Q: The target is a bacterial SpoIIAA-like protein: MLKHTLISPEGILILEPSAPLEAADFKAVAKDIDPYLADHDALSGVLVLAQAFPGWLNLEAAISHLQLIERYHQKIKKLAVVSDNGLLAELPTFAGHLLHPEVKHFSEDAYEDALSWLREAVTAGR

The starting design is a 63-residue minibinder: SDEALRRFVKFWADLLRDFLRPSPNVEAELERVRDIFEGLDSDFARRLVEFLDEYLREVRRAQ

Here is the predicted structure of the unmutated complex.
């Protein structure tokens, strides 16, 4: 289960995993962000808010997750990982060298700081 | 960089191992992932396939 919220027109996508991820979760995200990307060049930011990685329901879900990253990472300016989980906190130490967005980790109590950081990439009509 | 790639792939491999449960065909499942991404024309997919090849080779060597 993945709750996603697109803050339009800013282009900030908030992702809140709560149960094992399914392929349908990623298809739903793509369905909501594709219209935005048709009208804009990029998402300003993605914020992942997670206490832990909830896992994938099956291999199809894991594949769909990697396909989502492959398809969209070039179209994201910033990625904030908001978590106290050690596994998730490690992502920024290598992800910024591999993926297109600038990647930064925030503790769970720094949610508003993460939003402020993402908003630095927001540009009107872009 | 080679080090960032190794860390990324180790991260994903650990997640796959922990959340797909041990099965008799873990190698076959990772081969399926590898084959799907081999068909994609992107820098990300090419790098992912390189690691999966390296990882699978190491897993097979340990058997």
């Amino acid at each position: 289960m993945l709750k996603h919220t697109l803050i339009s027109p800013e282009g900030i996508l908030i992702l809140e995993p709560s149960a094992p991820l399914e392929a349908a979760d990623f298809k739903a995200v793509a369905k909501d962000i594709d219209p935005y990307l048709a009208d804009h060049d990029a998402l300003s930011g993605v914020l992942v808010l997670a206490q832990a990685f909830p896992g994938w329901l099956n291999l199809e879900a894991a594949i769909s997750h990697l396909q989502l990253i492959e398809r969209y990472h070039q179209k994201i300016k910033k990625l904030a990982v908001v978590s106290d989980n050690g596994l998730l906190a490690e992502l920024p130490t290598f992800a910024g060298h591999l993926l297109h967005p600038e990647v930064k980790h925030f503790s769970e109590d720094a949610y508003e700081d993460a939003l402020s950081w993402l908003r630095e990439a927001v540009t009107a009509g872009r | 960089s080679d080090e960032a790639l190794r860390r990324f792939v180790k991260f994903w491999a650990d997640l796959l191992r922990d959340f797909l449960r041990p099965s008799p065909n873990v190698e076959a499942e990772l081969e399926r992932v590898r084959d799907i991404f081999e068909g994609l024309d992107s820098d990300f997919a090419r790098r992912l396939v390189e690691f999966l090849d390296e990882y699978l080779r190491e897993v097979r060597r340990a058997q």

Where do they meet?

A: The structures are models, and every effect on binding is computed rather than measured. The site is largely hydrophobic. Binder helix 1 lays Phe8, Phe11, Trp12, Leu15 and Phe19 across a surface that includes target Phe53, Trp56, Leu66, Leu91 and Phe94. Helix 2 runs along target Leu59, Ile63 and Gln67, while the following loop and helix 3 reach target Glu70. Each variant is compared with its parent, the best design so far.

Q: What is the impact of p.Gly39Gln on binding strength?

A: Predicted strength is about the same, so the parent stays. Neither glycine nor glutamine at this helix 2 position makes steady contact with the target.

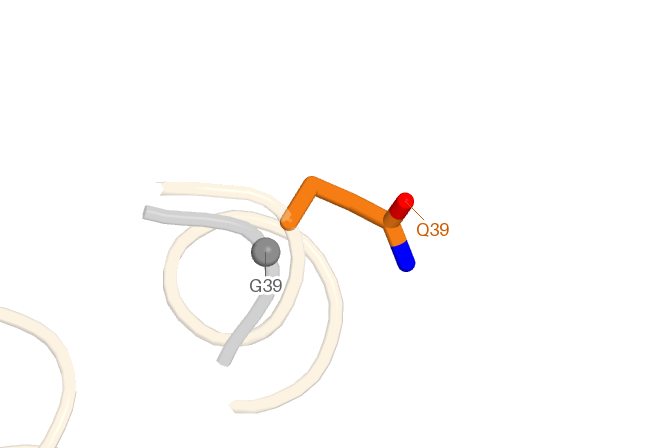
Close-up of p.Gly39Gln, with no target residue near enough to draw; close-ups show old side chains in gray, new ones in orange and target residues in blue. These views use one predicted model apiece and draw its polar contacts as dashes; the text follows the consensus of the predictions, so the two can differ.

Q: Does p.Phe44Tyr make the binder bind better?

A: No, it is predicted to bind worse and is dropped. In helix 3, Phe44 rests against target Ile69, Glu70 and Leu99. The added hydroxyl may be hard to accommodate there, but the variant cannot be placed reliably, so the cause is uncertain.

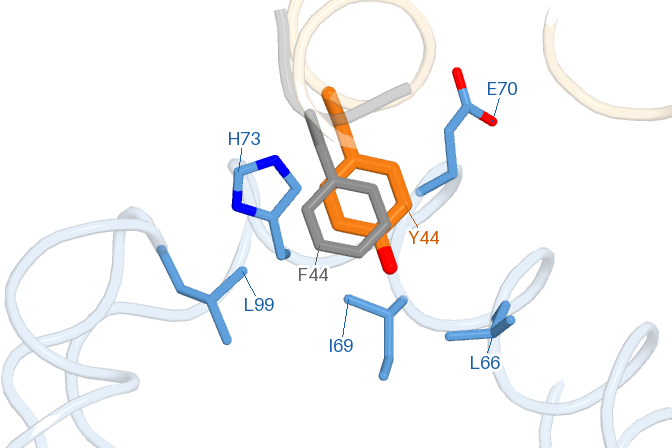
p.Phe44Tyr beside target Ile69, Glu70 and Leu99.

Q: How does p.Phe19Trp/p.Ile36Thr affect the bound state?

A: The modelled complex is stabilised, and this becomes the parent. Trp19 in helix 1 keeps the phenylalanine's contacts with target Phe53 and Gly55 and adds Pro54. In helix 2, Ile36 lay against target Ile63, whereas Thr36 only grazes Ile63 and Gln67. The broader ring plausibly covers the target loop better, though neither substitution is tested alone.

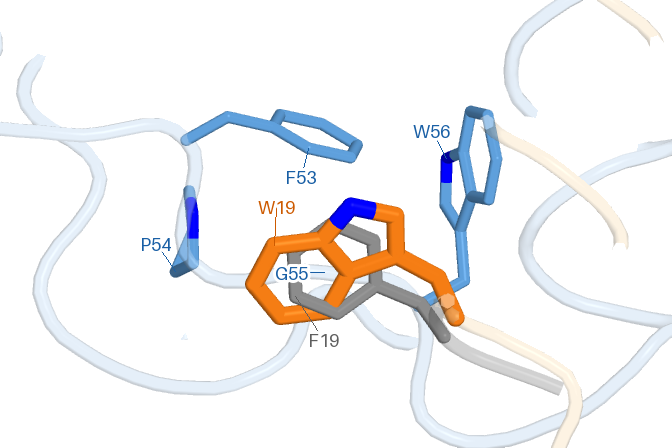
p.Phe19Trp beside target Phe53, Pro54, Gly55 and Trp56.

Q: If the parent acquires p.Trp19Tyr/p.Phe44Met, which way does binding move?

A: Downward, in the prediction, so the parent stays. Tyr19 keeps target Gly55 but loses Phe53 and Pro54. Met44 holds target Ile69 and Glu70 but gives up His73, Leu98 and Leu99, which Phe44 reaches in this parent. Both cover less surface, and either could be responsible.

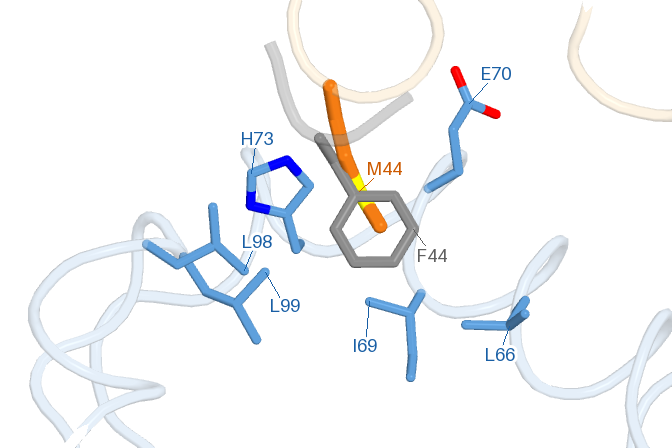
p.Phe44Met beside target Ile69, Glu70, His73, Leu98 and Leu99.

Q: What does p.Phe37Val/p.Leu40Arg do to recognition of the target?

A: Predicted recognition suffers badly, and the pair is discarded. Phe37 in helix 2 spans target Leu66, Gln67 and Glu70, while Leu40 in the loop just brushes Glu70. The variant has no reliable docked position. Valine is probably too short to replace the ring, but this pair alone cannot assign blame.

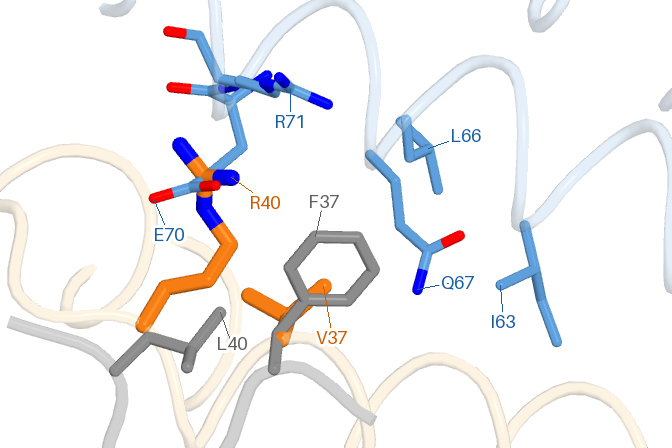
p.Phe37Val/p.Leu40Arg laid onto the parent's pose, near target Leu66, Gln67 and Glu70.

Q: Does p.Leu40Arg/p.Arg47Lys impair binding?

A: No, predicted binding is essentially intact, and the parent is retained. Arg40 replaces leucine's glancing contact with a salt bridge to target Glu70, while Lys47 in helix 3 loses arginine's contact with target Leu98. The effects may cancel, or both may be small. That Arg40 is tolerated here points to losing Phe37 as the previous variant's main problem.

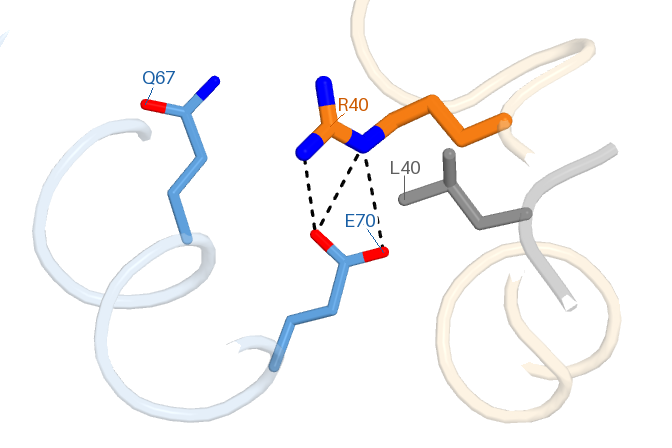
p.Leu40Arg beside target Gln67 and Glu70.

Q: What is the impact of p.Glu29Leu?

A: Computed binding strength decreases, so Glu29 stays. This helix 2 glutamate lies against target Leu59, which the leucine hardly reaches. Charged side chains can pack through their carbon stems, and a more hydrophobic replacement need not fit better.

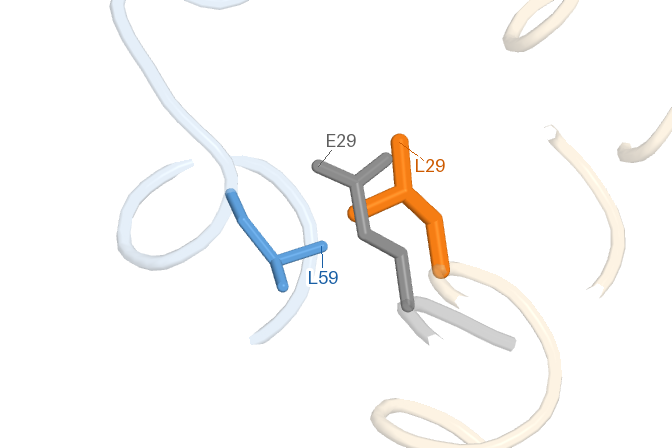
p.Glu29Leu beside target Leu59.

Q: Does p.Val33Ala/p.Leu40Ser improve binding?

A: Yes, predicted binding rises sharply, making this the parent. Ala33 in helix 2 keeps valine's contact with target Ile63, and Ser40 hydrogen-bonds to target Glu70, which leucine only skimmed. Helix 1 contacts also change, with Phe8 gaining target Ile69 and Leu99. Less bulk at 33 may let the helices seat better, and a hydroxyl suits a carboxylate, but the pair leaves their shares unresolved.

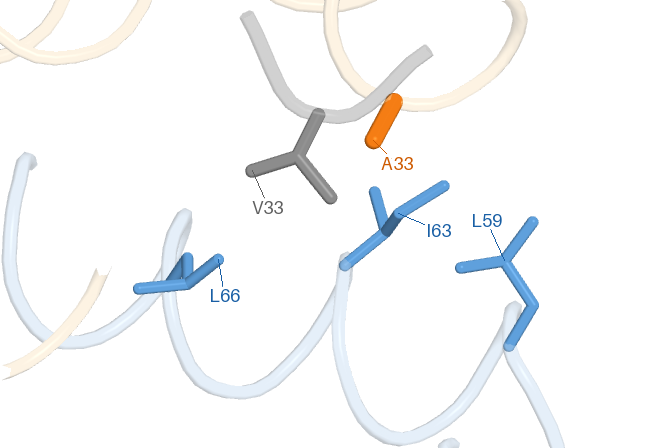
p.Val33Ala beside target Leu59, Ile63 and Leu66.

Q: How does p.Trp12Leu/p.Gly39Gln affect the bound state?

A: It is strongly destabilised in the model, and the parent stays. Trp12 in helix 1 bridges target Trp56, His65, Leu66 and Ile69. Leu12 makes no steady contact, and the binder shifts. Position 39 still touches nothing, and Gln39 was neutral earlier, so the missing indole is the likely cause.

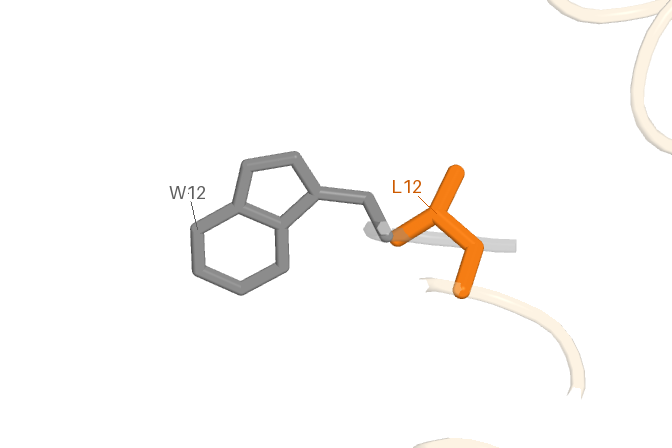
p.Trp12Leu with the parent laid onto the new pose and no target residue near enough to draw.

Q: Which way would binding move with p.Phe8Leu/p.Arg32Glu?

A: Steeply downward, by prediction, so neither is kept. Leu8 touches target Leu98 in place of the ring's Ile69 and Leu99, and Glu32 in helix 2 loses arginine's contact with target Leu59. Binder Trp12 also slips off target His65 and Ile69. Shorter reach at either position could explain the loss.

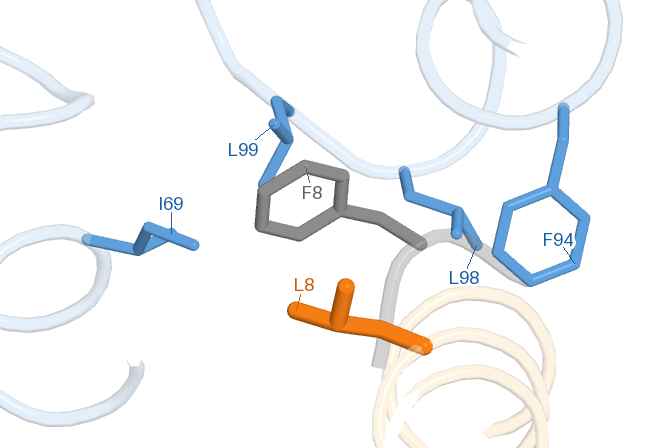
p.Phe8Leu beside target Ile69, Phe94, Leu98 and Leu99.

Q: What does p.Phe51Glu do to recognition?

A: Modelled recognition is much poorer, and the parent stays. Neither residue at this helix 3 position has steady target contact, yet binder Phe8 and Trp12 both lose target Ile69. Phe51 may belong to the binder's own core, where a charge would disturb the helices that present those rings.

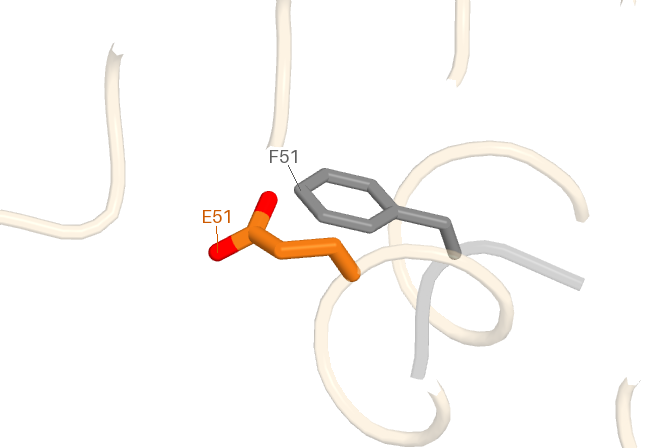
p.Phe51Glu, with no target residue near enough to draw.

Q: Does p.Trp12Pro/p.Ala33Val impair binding?

A: Yes, predicted binding is severely impaired, and both are rejected. The binder shifts, with Pro12 touching target Phe94 instead of the tryptophan's pocket. Val33 only grazes target Leu59, Ile63 and Leu66, where alanine sat against Ile63. Proline removes the indole and tends to break helices, though valine may contribute too.

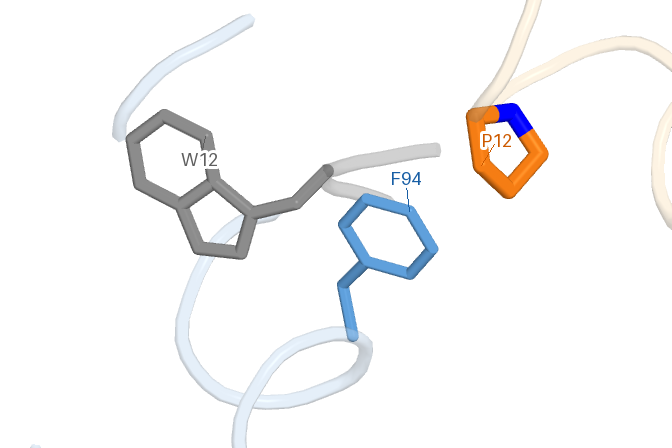
p.Trp12Pro near target Phe94, with the parent laid onto the new pose.

Q: What is the impact of p.Glu38Ala?

A: Predicted binding strength increases, and this becomes the parent. Neither side chain at this helix 2 position contacts the target steadily. Elsewhere, binder Phe11 trades target Phe94 for Glu90 and Pro92, and Leu16 regains target Trp56, which it lost when Ala33 and Ser40 arrived. Alanine may steady the helix, but the contacts offer no direct explanation.

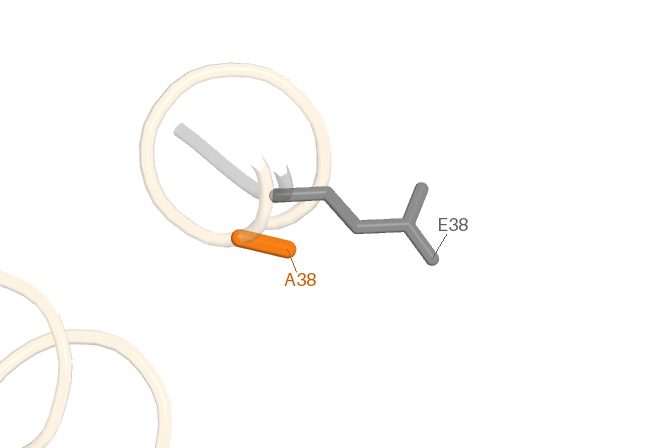
p.Glu38Ala, with no target residue near enough to draw.

Q: Does p.Leu16Gly/p.Glu29Ile make it bind better?

A: No, it is expected to bind far worse, so the parent stays. Gly16 scarcely touches target Trp56, which leucine packed against, while Ile29 keeps glutamate's contact with target Leu59. Glycine removes a hydrophobic side chain and may loosen helix 1. Ile29 could share the blame, since leucine there was also unfavorable.

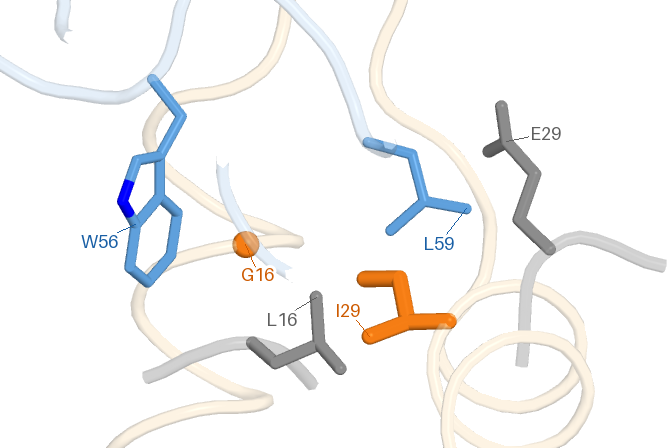
p.Leu16Gly/p.Glu29Ile near target Trp56 and Leu59, with the parent laid onto the new pose.

Q: How does p.Leu5Val/p.Leu16Ile affect the bound state?

A: The predicted complex is greatly destabilised, and neither is kept. Val5 touches target Leu98 instead of Leu99, and Ile16 still meets target Trp56, but binder Phe8 loses target Ile69 and His73. Both new residues branch at the beta carbon, which suits a helix less well than leucine does and may alter how helix 1 sits.

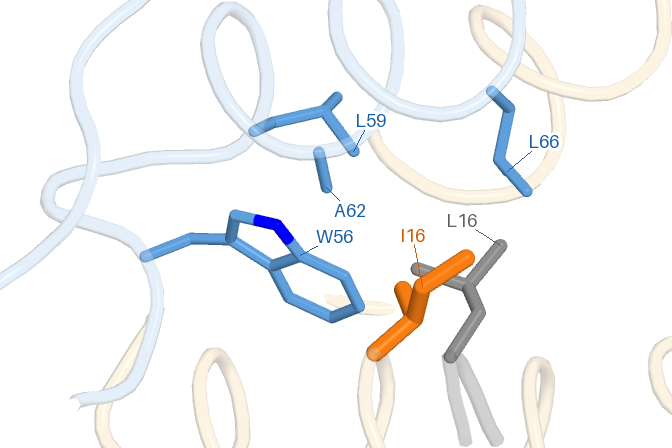
p.Leu16Ile beside target Trp56, Leu59, Ala62 and Leu66.

Q: If the parent acquires p.Ala33Val, where does binding go?

A: Far down, in the prediction, so Ala33 stays. Valine exchanges alanine's packing on target Ile63 for marginal contacts with Leu59, Ile63 and Leu66. Binder Phe8 loses target Ile69 and His73, and Phe11 loses target Glu90. Made alone, this reversal shows that alanine matters here, probably because extra bulk disturbs the seating of the whole binder.

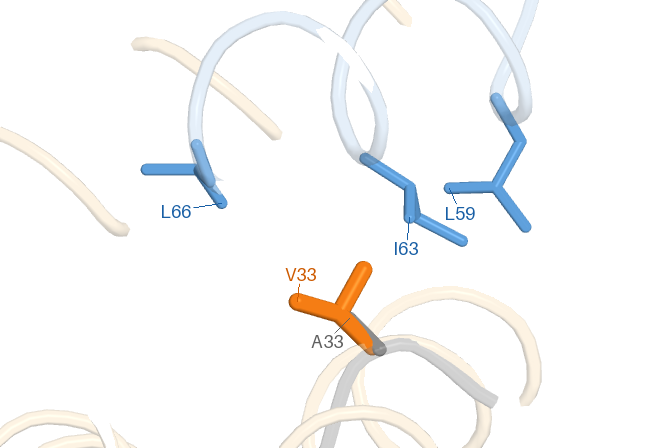
p.Ala33Val beside target Leu59, Ile63 and Leu66.

Q: Which design is best overall?

A: The one carrying p.Phe19Trp/p.Val33Ala/p.Ile36Thr/p.Glu38Ala/p.Leu40Ser: SDEALRRFVKFWADLLRDWLRPSPNVEAELERARDTFAGSDSDFARRLVEFLDEYLREVRRAQ

Its interface is confidently modelled, and it is predicted to bind far better than the starting design.

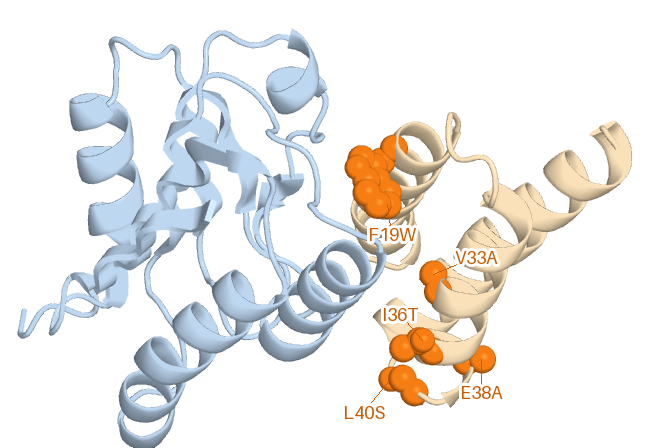
The final complex, with the target pale blue, the binder pale orange and side chains that differ from the start as orange spheres.

Q: What does this target want from a binder?

A: The predictions favor large aromatics on helix 1: Trp12 against target His65, Leu66 and Ile69, Phe8 against target Ile69, His73 and Phe94, and Trp19, which ends up against target Trp56, Asn58 and Leu59. Binder Phe37 and Phe44 cover the stretch from target Leu66 to His73. Evidence for positions 8, 19 and 37 comes only from paired substitutions.

They also favor a small alanine at 33 facing target Ile63, serines at 40 and 42 hydrogen-bonding to target Glu70, and long side chains such as Glu29 and Arg32 beside target Leu59. Away from the interface, Ala38 and Phe51 are preferred.

They argue against shrinking the aromatics, adding a hydroxyl at 44, adding bulk at 33 or placing a charge at 51. Variants bringing glycine, proline or beta-branched residues into helix 1 also fare poorly, so leucines at 5 and 16 are the safer choice.